# Shaping a minibinder for YjbR

The target is the YjbR protein from Paenibacillaceae.

Target sequence: MITEDQIRRYALSLPETDEVDHWGKPSFRVKNKIYAVIQPDGVTLLVKLTAEDREAYTTIDPEVYRVPPKYPTLNYVIIQLELVDPNELNSLIFKAWSLVAPKRVVKSFIT

Starting binder: SLMEKADEIIEELMEKHGMTEEEKKKIKKDLKEVREKFREAIKMLRESGSTEGVKEFVKAQKRLLRKYRNDPKAKSYLMDLFVELYKMLYRLMQ

Predicted structure:
Amino acid sequence: MITEDQIRRYALSLPETDEVDHWGKPSFRVKNKIYAVIQPDGVTLLVKLTAEDREAYTTIDPEVYRVPPKYPTLNYVIIQLELVDPNELNSLIFKAWSLVAPKRVVKSFIT
Amino acid sequence: SLMEKADEIIEELMEKHGMTEEEKKKIKKDLKEVREKFREAIKMLRESGSTEGVKEFVKAQKRLLRKYRNDPKAKSYLMDLFVELYKMLYRLMQ
């Protein structure tokens, strides 16, 4: 099972990521823009996605990926950490980071 | 065409995920049904606006994800592929 410390280590490895308290929850941000939030249950992660990606993931694998009931109009996905493949989780954290990070930082990191 | 783009994505993601020729052969055999369902989904959306082909496509890809549930490399590849193919249908539904 993927742990909070594993998520933190990966997120903090991405350029310009800061961990910031978000209403009692660890959040990961670039220049104060949130891209991931560890949920209080310790078994789900909220990540930012495009609307298209959210629709695809939640349709294809609804046991793992769900629309946040409290924020259905925001482009976030709730990920079930007990069920998600670790490589897929890291890929999604990377996608979320790339949505909020400056384009020059993303481009520099990819090369 | 969308089918040509889908075939390009199939190959590009196999390279990105470092698939061996044996892995490619096995997965391509299993992708034949999903690929046919994708073609039918496009056809039904274009001819009648019906989403029934999309529903059948989603069922087929879920079956394949279940088949590979104990193969993390193949499952990761299939998830990436199916997300991209579904987004193509989603844009067509818009």

Every structure and every effect on binding described here is a computed estimate, plausible but never measured.

## The binder's fourth helix

The first mutant, Y86D, replaces the binder's Tyr86, which rests against the target's Glu55, Ala56 and Thr59. The swap is predicted to destabilize the complex severely, and the binder can no longer be placed with confidence. Aspartate probably both gives up the ring's broad surface and brings a negative charge near the target's Glu55.

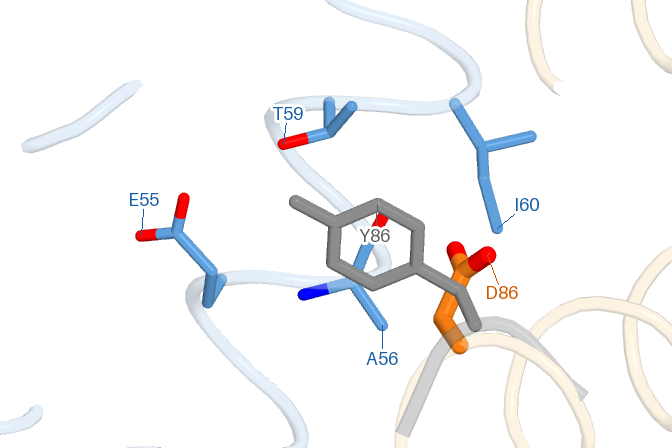
Y86D is laid onto the earlier pose, with the old side chain gray, the new one orange, and the target's Glu55, Ala56, Thr59 and Ile60 blue. Throughout, dashed lines are the polar contacts of just the one model drawn; the discussion ignores those that don't recur across predictions.

In D80E+K87R, the binder's Asp80 starts near the like-charged target Glu88, while its Lys87 touches the target's Glu52 and forms a salt bridge with Asp53. The pair is expected to hurt. Glu80 makes no lasting contact and Arg87 bridges to both Glu52 and Asp53, but the binder's Val83 leaves the target's Ala56. Lost packing may outweigh the improved charge pairing, though neither swap can be blamed alone.

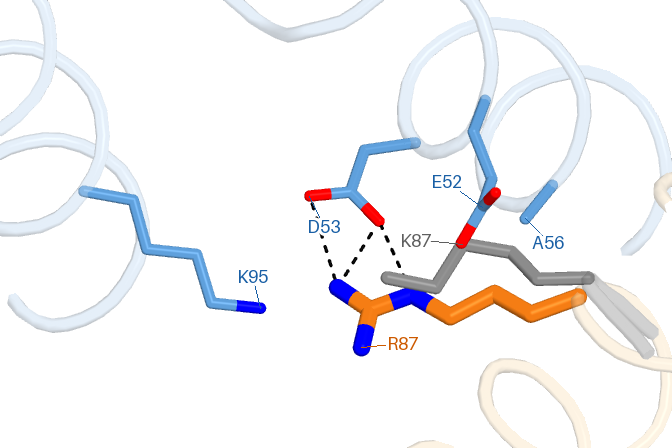
K87R is shown with the target's Glu52, Asp53, Ala56 and Lys95.

M79I alters the binder's Met79, which lies against the target's Tyr57 and Ile60. Predicted binding is essentially unchanged, so the starting design remains the incumbent, the best so far. Ile79 touches the target's Asp61 instead, while the binder's Gln61 and Tyr86 reach Ile60 and its Lys62 lets go. The neighbors may be compensating.

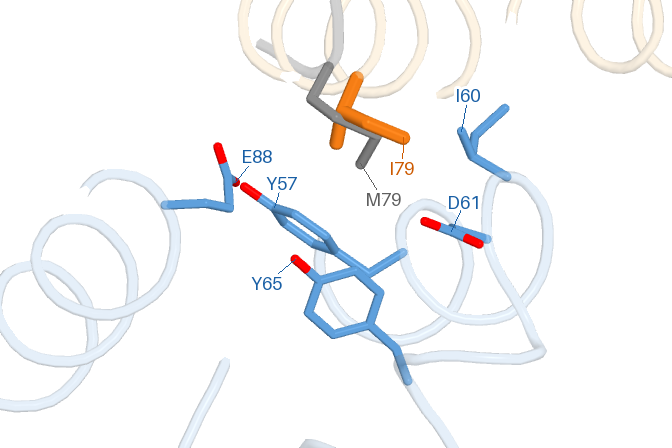
M79I is shown with the target's Tyr57, Ile60, Asp61, Tyr65 and Glu88.

## Binder positions 75 and 76

K24R+K75R exchanges binder lysines in helices 2 and 4, neither in regular contact with the target. This mutant is predicted to improve binding and becomes the incumbent. Arg24 stays out of the interface, while Arg75 forms a salt bridge with the target's Asp61. Arginine's long, charged side chain suits an acidic partner, but the swaps arrive together, so the credit is uncertain.

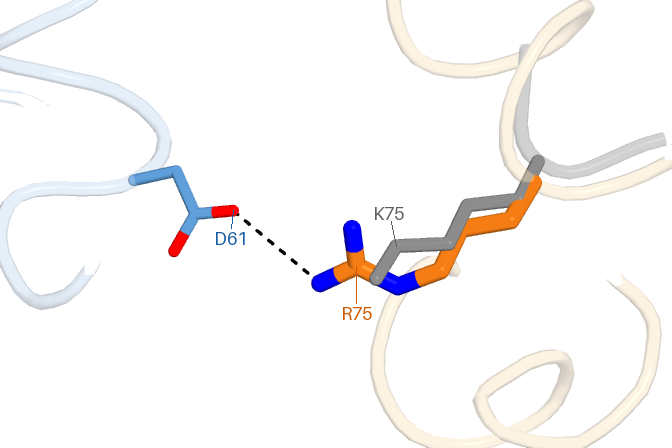
K75R is shown with the target's Asp61.

Next comes I27A+S76K. The binder's Ile27 has no consistent target contact, and its Ser76 only grazes the target's Asp85, Asn87 and Glu88. The swaps are predicted to stabilize the complex, and both carry forward. Ala27 remains uninvolved, but Lys76 lies along Glu88 and pairs with its charge. The binder's Leu65 and Phe82 join the packing around the target's Ile60, although Arg75 loses its bridge. Lysine's reach and charge offer a likely explanation, but a contribution from Ala27 cannot be excluded.

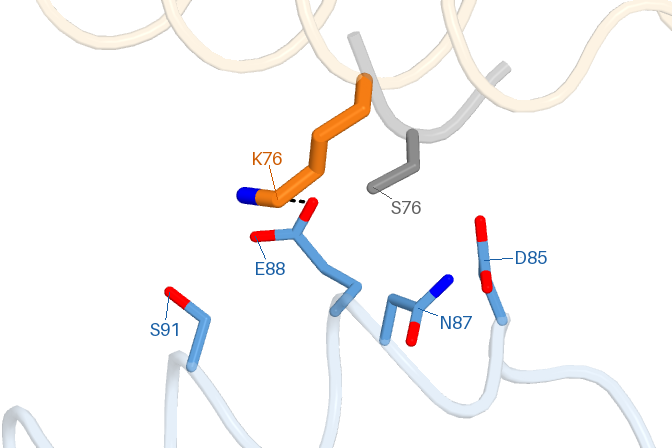
S76K is shown with the target's Asp85, Asn87, Glu88 and Ser91.

R75Q changes the binder's Arg75, which now has no fixed partner on the target. The swap is predicted to impair binding. Gln75 finds no partner either, and the binder's Gln61 and Leu65 slip off the target's Ile60. Direct contacts at position 75 do not explain the result; a positive charge may help at a distance near this acidic surface.

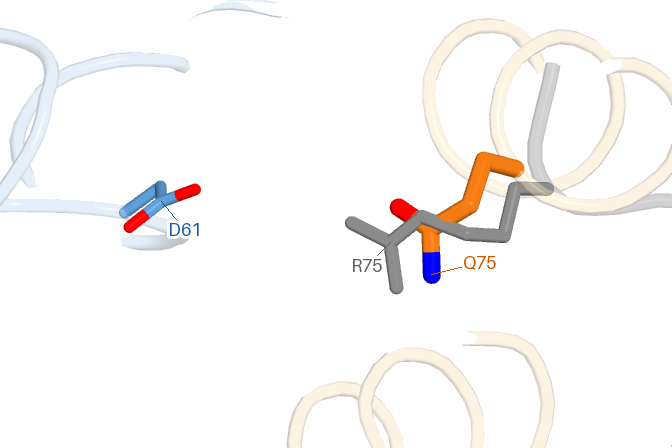
R75Q is shown with the target's Asp61.

## Around the target's Thr59 and Ile60

With V58F, attention moves to helix 3, where the binder's Val58 sits against the target's Thr59. Binding is predicted to diminish sharply. Phe58 still touches Thr59, but the binder's Gln61, Lys62 and Leu65 all lose the target's Ile60. The bulky ring plausibly props the helix away from the surface.

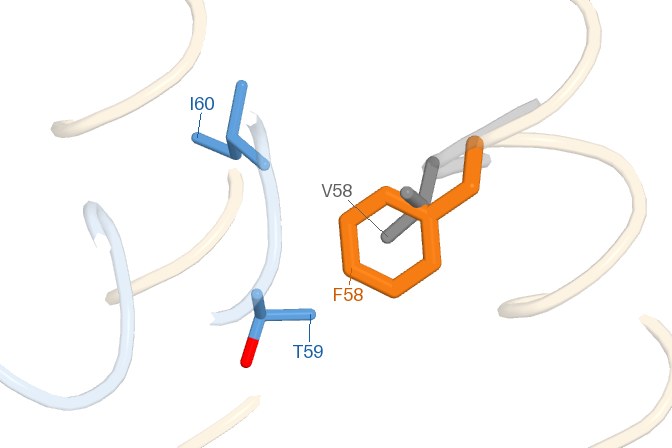
V58F is shown with the target's Thr59 and Ile60.

V58I+L65D changes the same valine along with the binder's Leu65, which touches the target's Ile60. This combination is expected to hurt. Ile58 only brushes Thr59, Asp65 makes no lasting contact, and the binder's Gln61 and Lys62 also leave Ile60. Aspartate is a poor partner for a nonpolar side chain, though the larger residue at 58 may share the blame.

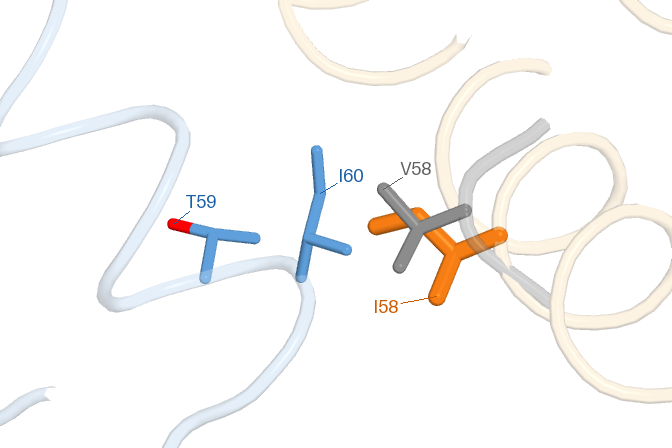
V58I is shown with the target's Thr59 and Ile60.

F82A removes the ring of the binder's Phe82, which covers the target's Ala56 and Ile60. The modelled complex is about as stable as before, and the incumbent stays. Ala82 still reaches Ile60, and the binder's Arg75 regains its bridge to the target's Asp61, while Gln61 and Leu65 lose their hold on Ile60. The ring seems dispensable: a residue can touch the target without contributing much.

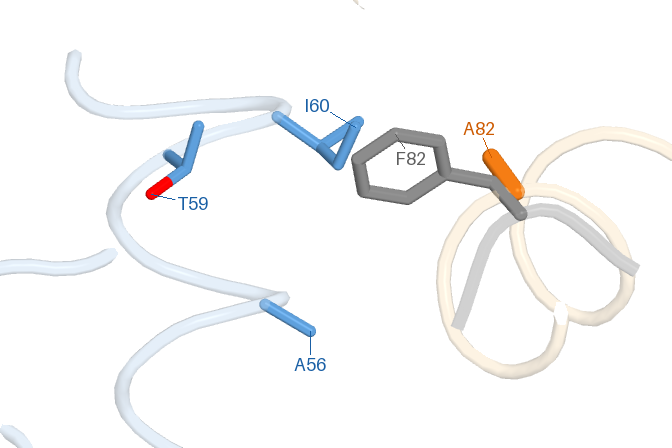
F82A is shown with the target's Ala56, Thr59 and Ile60.

R75L+Y86W swaps the binder's unpaired Arg75 and its Tyr86, which touches the target's Glu55, Ala56 and Thr59 and now also hydrogen-bonds to Thr59. The prediction is a strongly destabilized complex, with no reliable binding arrangement to inspect. Tryptophan is larger and lacks tyrosine's hydroxyl, while leucine removes a charge, as glutamine did. Either or both could be responsible.

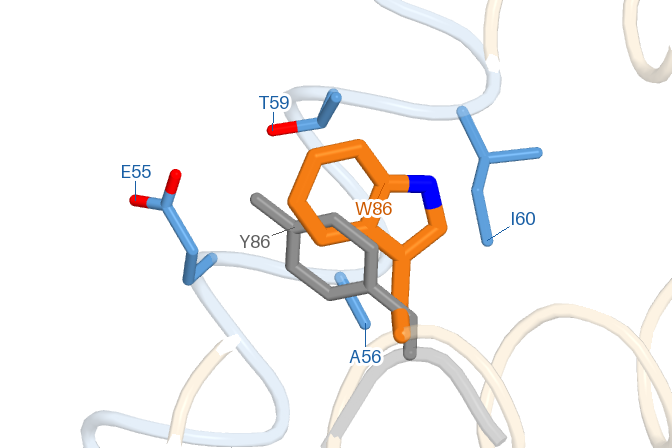
Y86W is shown with the target's Glu55, Ala56, Thr59 and Ile60.

In Q61M, the residue replaced is the binder's Gln61, which leans on the target's Ile60. The swap is predicted to boost binding, making this mutant the incumbent. Met61 only skims Ile60, and the binder's Met79 picks up the target's Glu88. These contacts do little to explain the gain. Methionine favors helices and suits nonpolar surroundings, so it may steady helix 3.

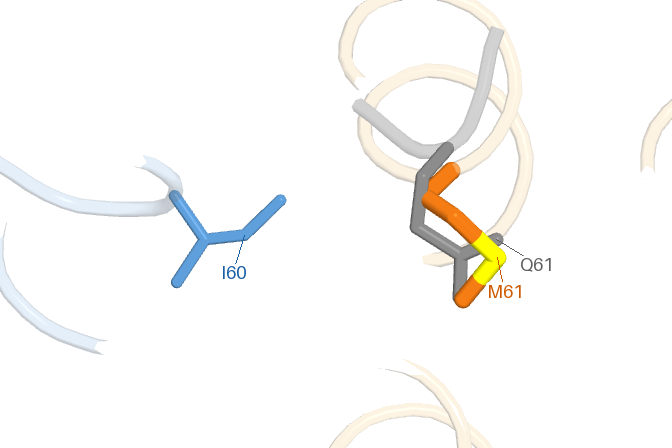
Q61M is shown with the target's Ile60.

K76I+Y86V replaces the binder's Lys76, bridged to the target's Glu88, and its Tyr86, still against Glu55 and Ala56 and hydrogen-bonded to Thr59. Together they are predicted to impair binding greatly. Ile76 touches the target's Asn87, and Val86 meets Ala56, Thr59 and Ile60, but the salt bridge and hydrogen bond are gone. Nonpolar contact apparently cannot replace those interactions, though the cost of each swap is unknown.

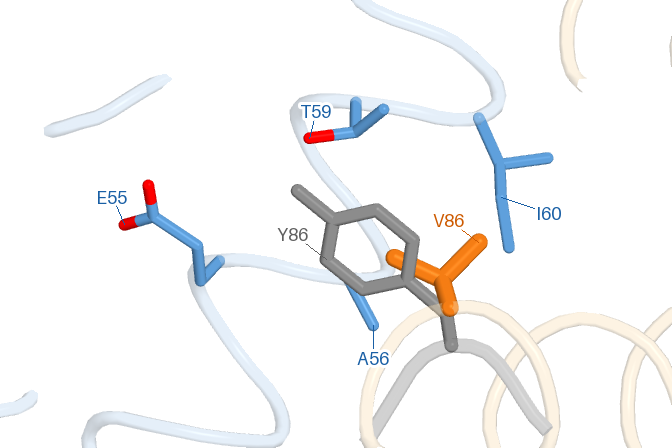
Y86V is shown with the target's Glu55, Ala56, Thr59 and Ile60.

## The edges of the interface

For K62V+R75K, the binder's Lys62 begins against the target's Ile60, and its Arg75 is now bridged to the target's Asp85. The pair is expected neither to help nor to hurt, and is not kept. Val62 and Lys75 preserve those same contacts. Position 62 probably contributes through its hydrocarbon portion, and either basic residue can serve Asp85.

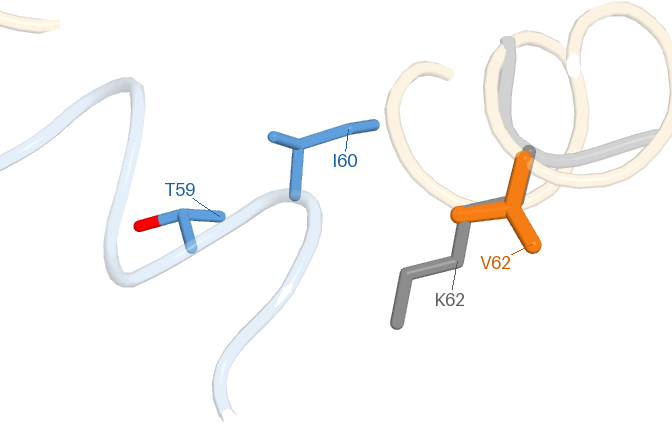
K62V is shown with the target's Thr59 and Ile60.

N70K+R75K changes the binder's Asn70, a loop residue without a regular target contact, and again the arginine paired with the target's Asp85. Predicted binding holds level, leaving the incumbent in place. Lys70 finds no partner and Lys75 keeps the bridge. This suggests that charge matters more than shape at 75, and cautions against crediting arginine alone for the earlier gain.

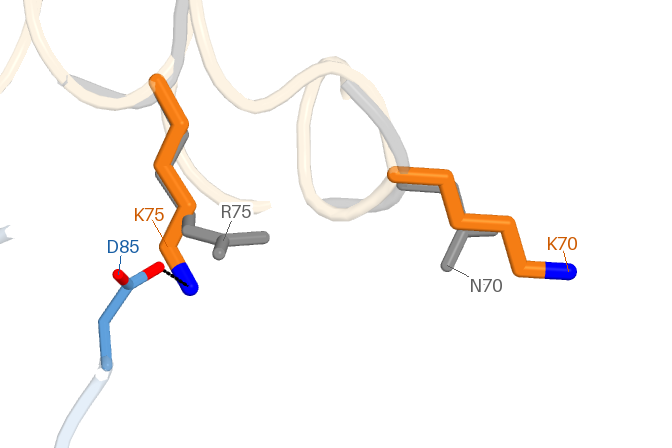
R75K and N70K are shown with the target's Asp85.

V58M returns to the binder's Val58, still against the target's Thr59. It is predicted to destabilize the complex. Met58 reaches both Thr59 and Ile60, while the binder's Glu84 comes near the like-charged target Asp53. Every mutant with a larger residue at 58 has fared worse, which suggests that extra bulk shifts the fit unfavorably even when it adds contact.

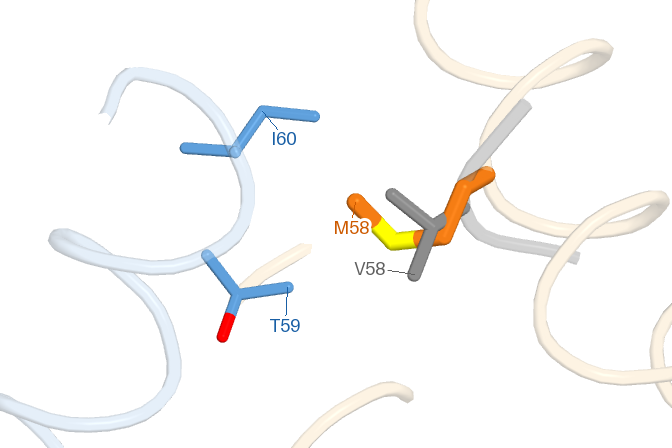
V58M is shown with the target's Thr59 and Ile60.

Y90K replaces the binder's Tyr90, whose ring lies across the target's Glu52 and Glu55. Binding is predicted to diminish. Lys90 forms a salt bridge with Glu55 but leaves Glu52, and the binder's Lys87 and Arg91 lose packing against the target's Asp53 and Glu52, respectively. An exposed salt bridge competes with water and is probably worth less here than the ring's coverage.

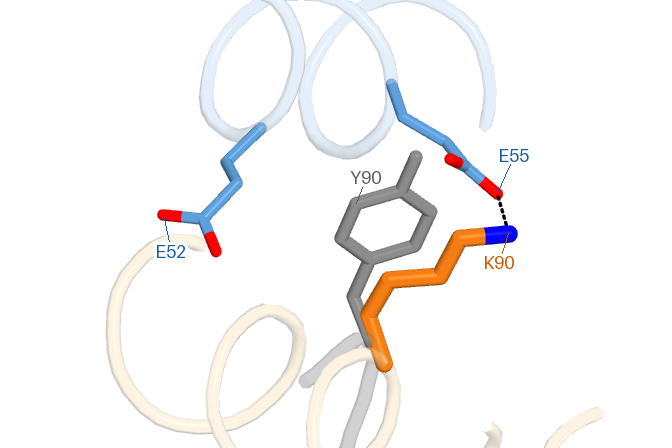
Y90K is shown with the target's Glu52 and Glu55.

## What YjbR asks of a binder

The best design carries K24R+I27A+Q61M+K75R+S76K. It is predicted to bind far better than the starting design, with a confidently modelled interface.

Final binder: SLMEKADEIIEELMEKHGMTEEERKKAKKDLKEVREKFREAIKMLRESGSTEGVKEFVKAMKRLLRKYRNDPKARKYLMDLFVELYKMLYRLMQ

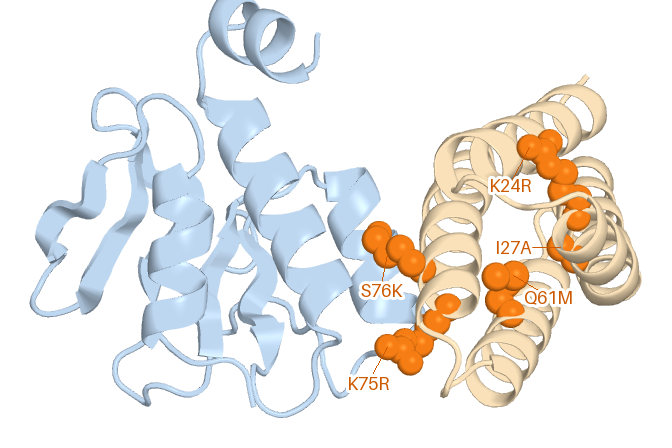
The final complex shows the target in pale blue and the binder in pale orange, with side chains that differ from the start as orange spheres.

The predictions favor a largely nonpolar core over the target's Ala56, Tyr57, Thr59 and Ile60. The binder supplies it through Val58, Leu65 and the hydrocarbon part of Lys62 on helix 3, and Met79, Phe82, Val83 and Tyr86 on helix 4. Tyrosine is preferred at 86, where it combines packing with a hydrogen bond, and at 90, where it covers glutamates. Position 58 does best with compact valine and 61 with methionine, while 62, 79 and 82 tolerate the nonpolar alternatives tried.

Around this core, the predictions favor positive binder residues facing target acids: arginine or lysine at 75 near Asp85, Lys76 at Glu88, Lys87 at Asp53 and Arg91 at Glu52. They argue against enlarging position 58, placing acids in the core, removing the charge at 75, or giving up close packing to gain a salt bridge.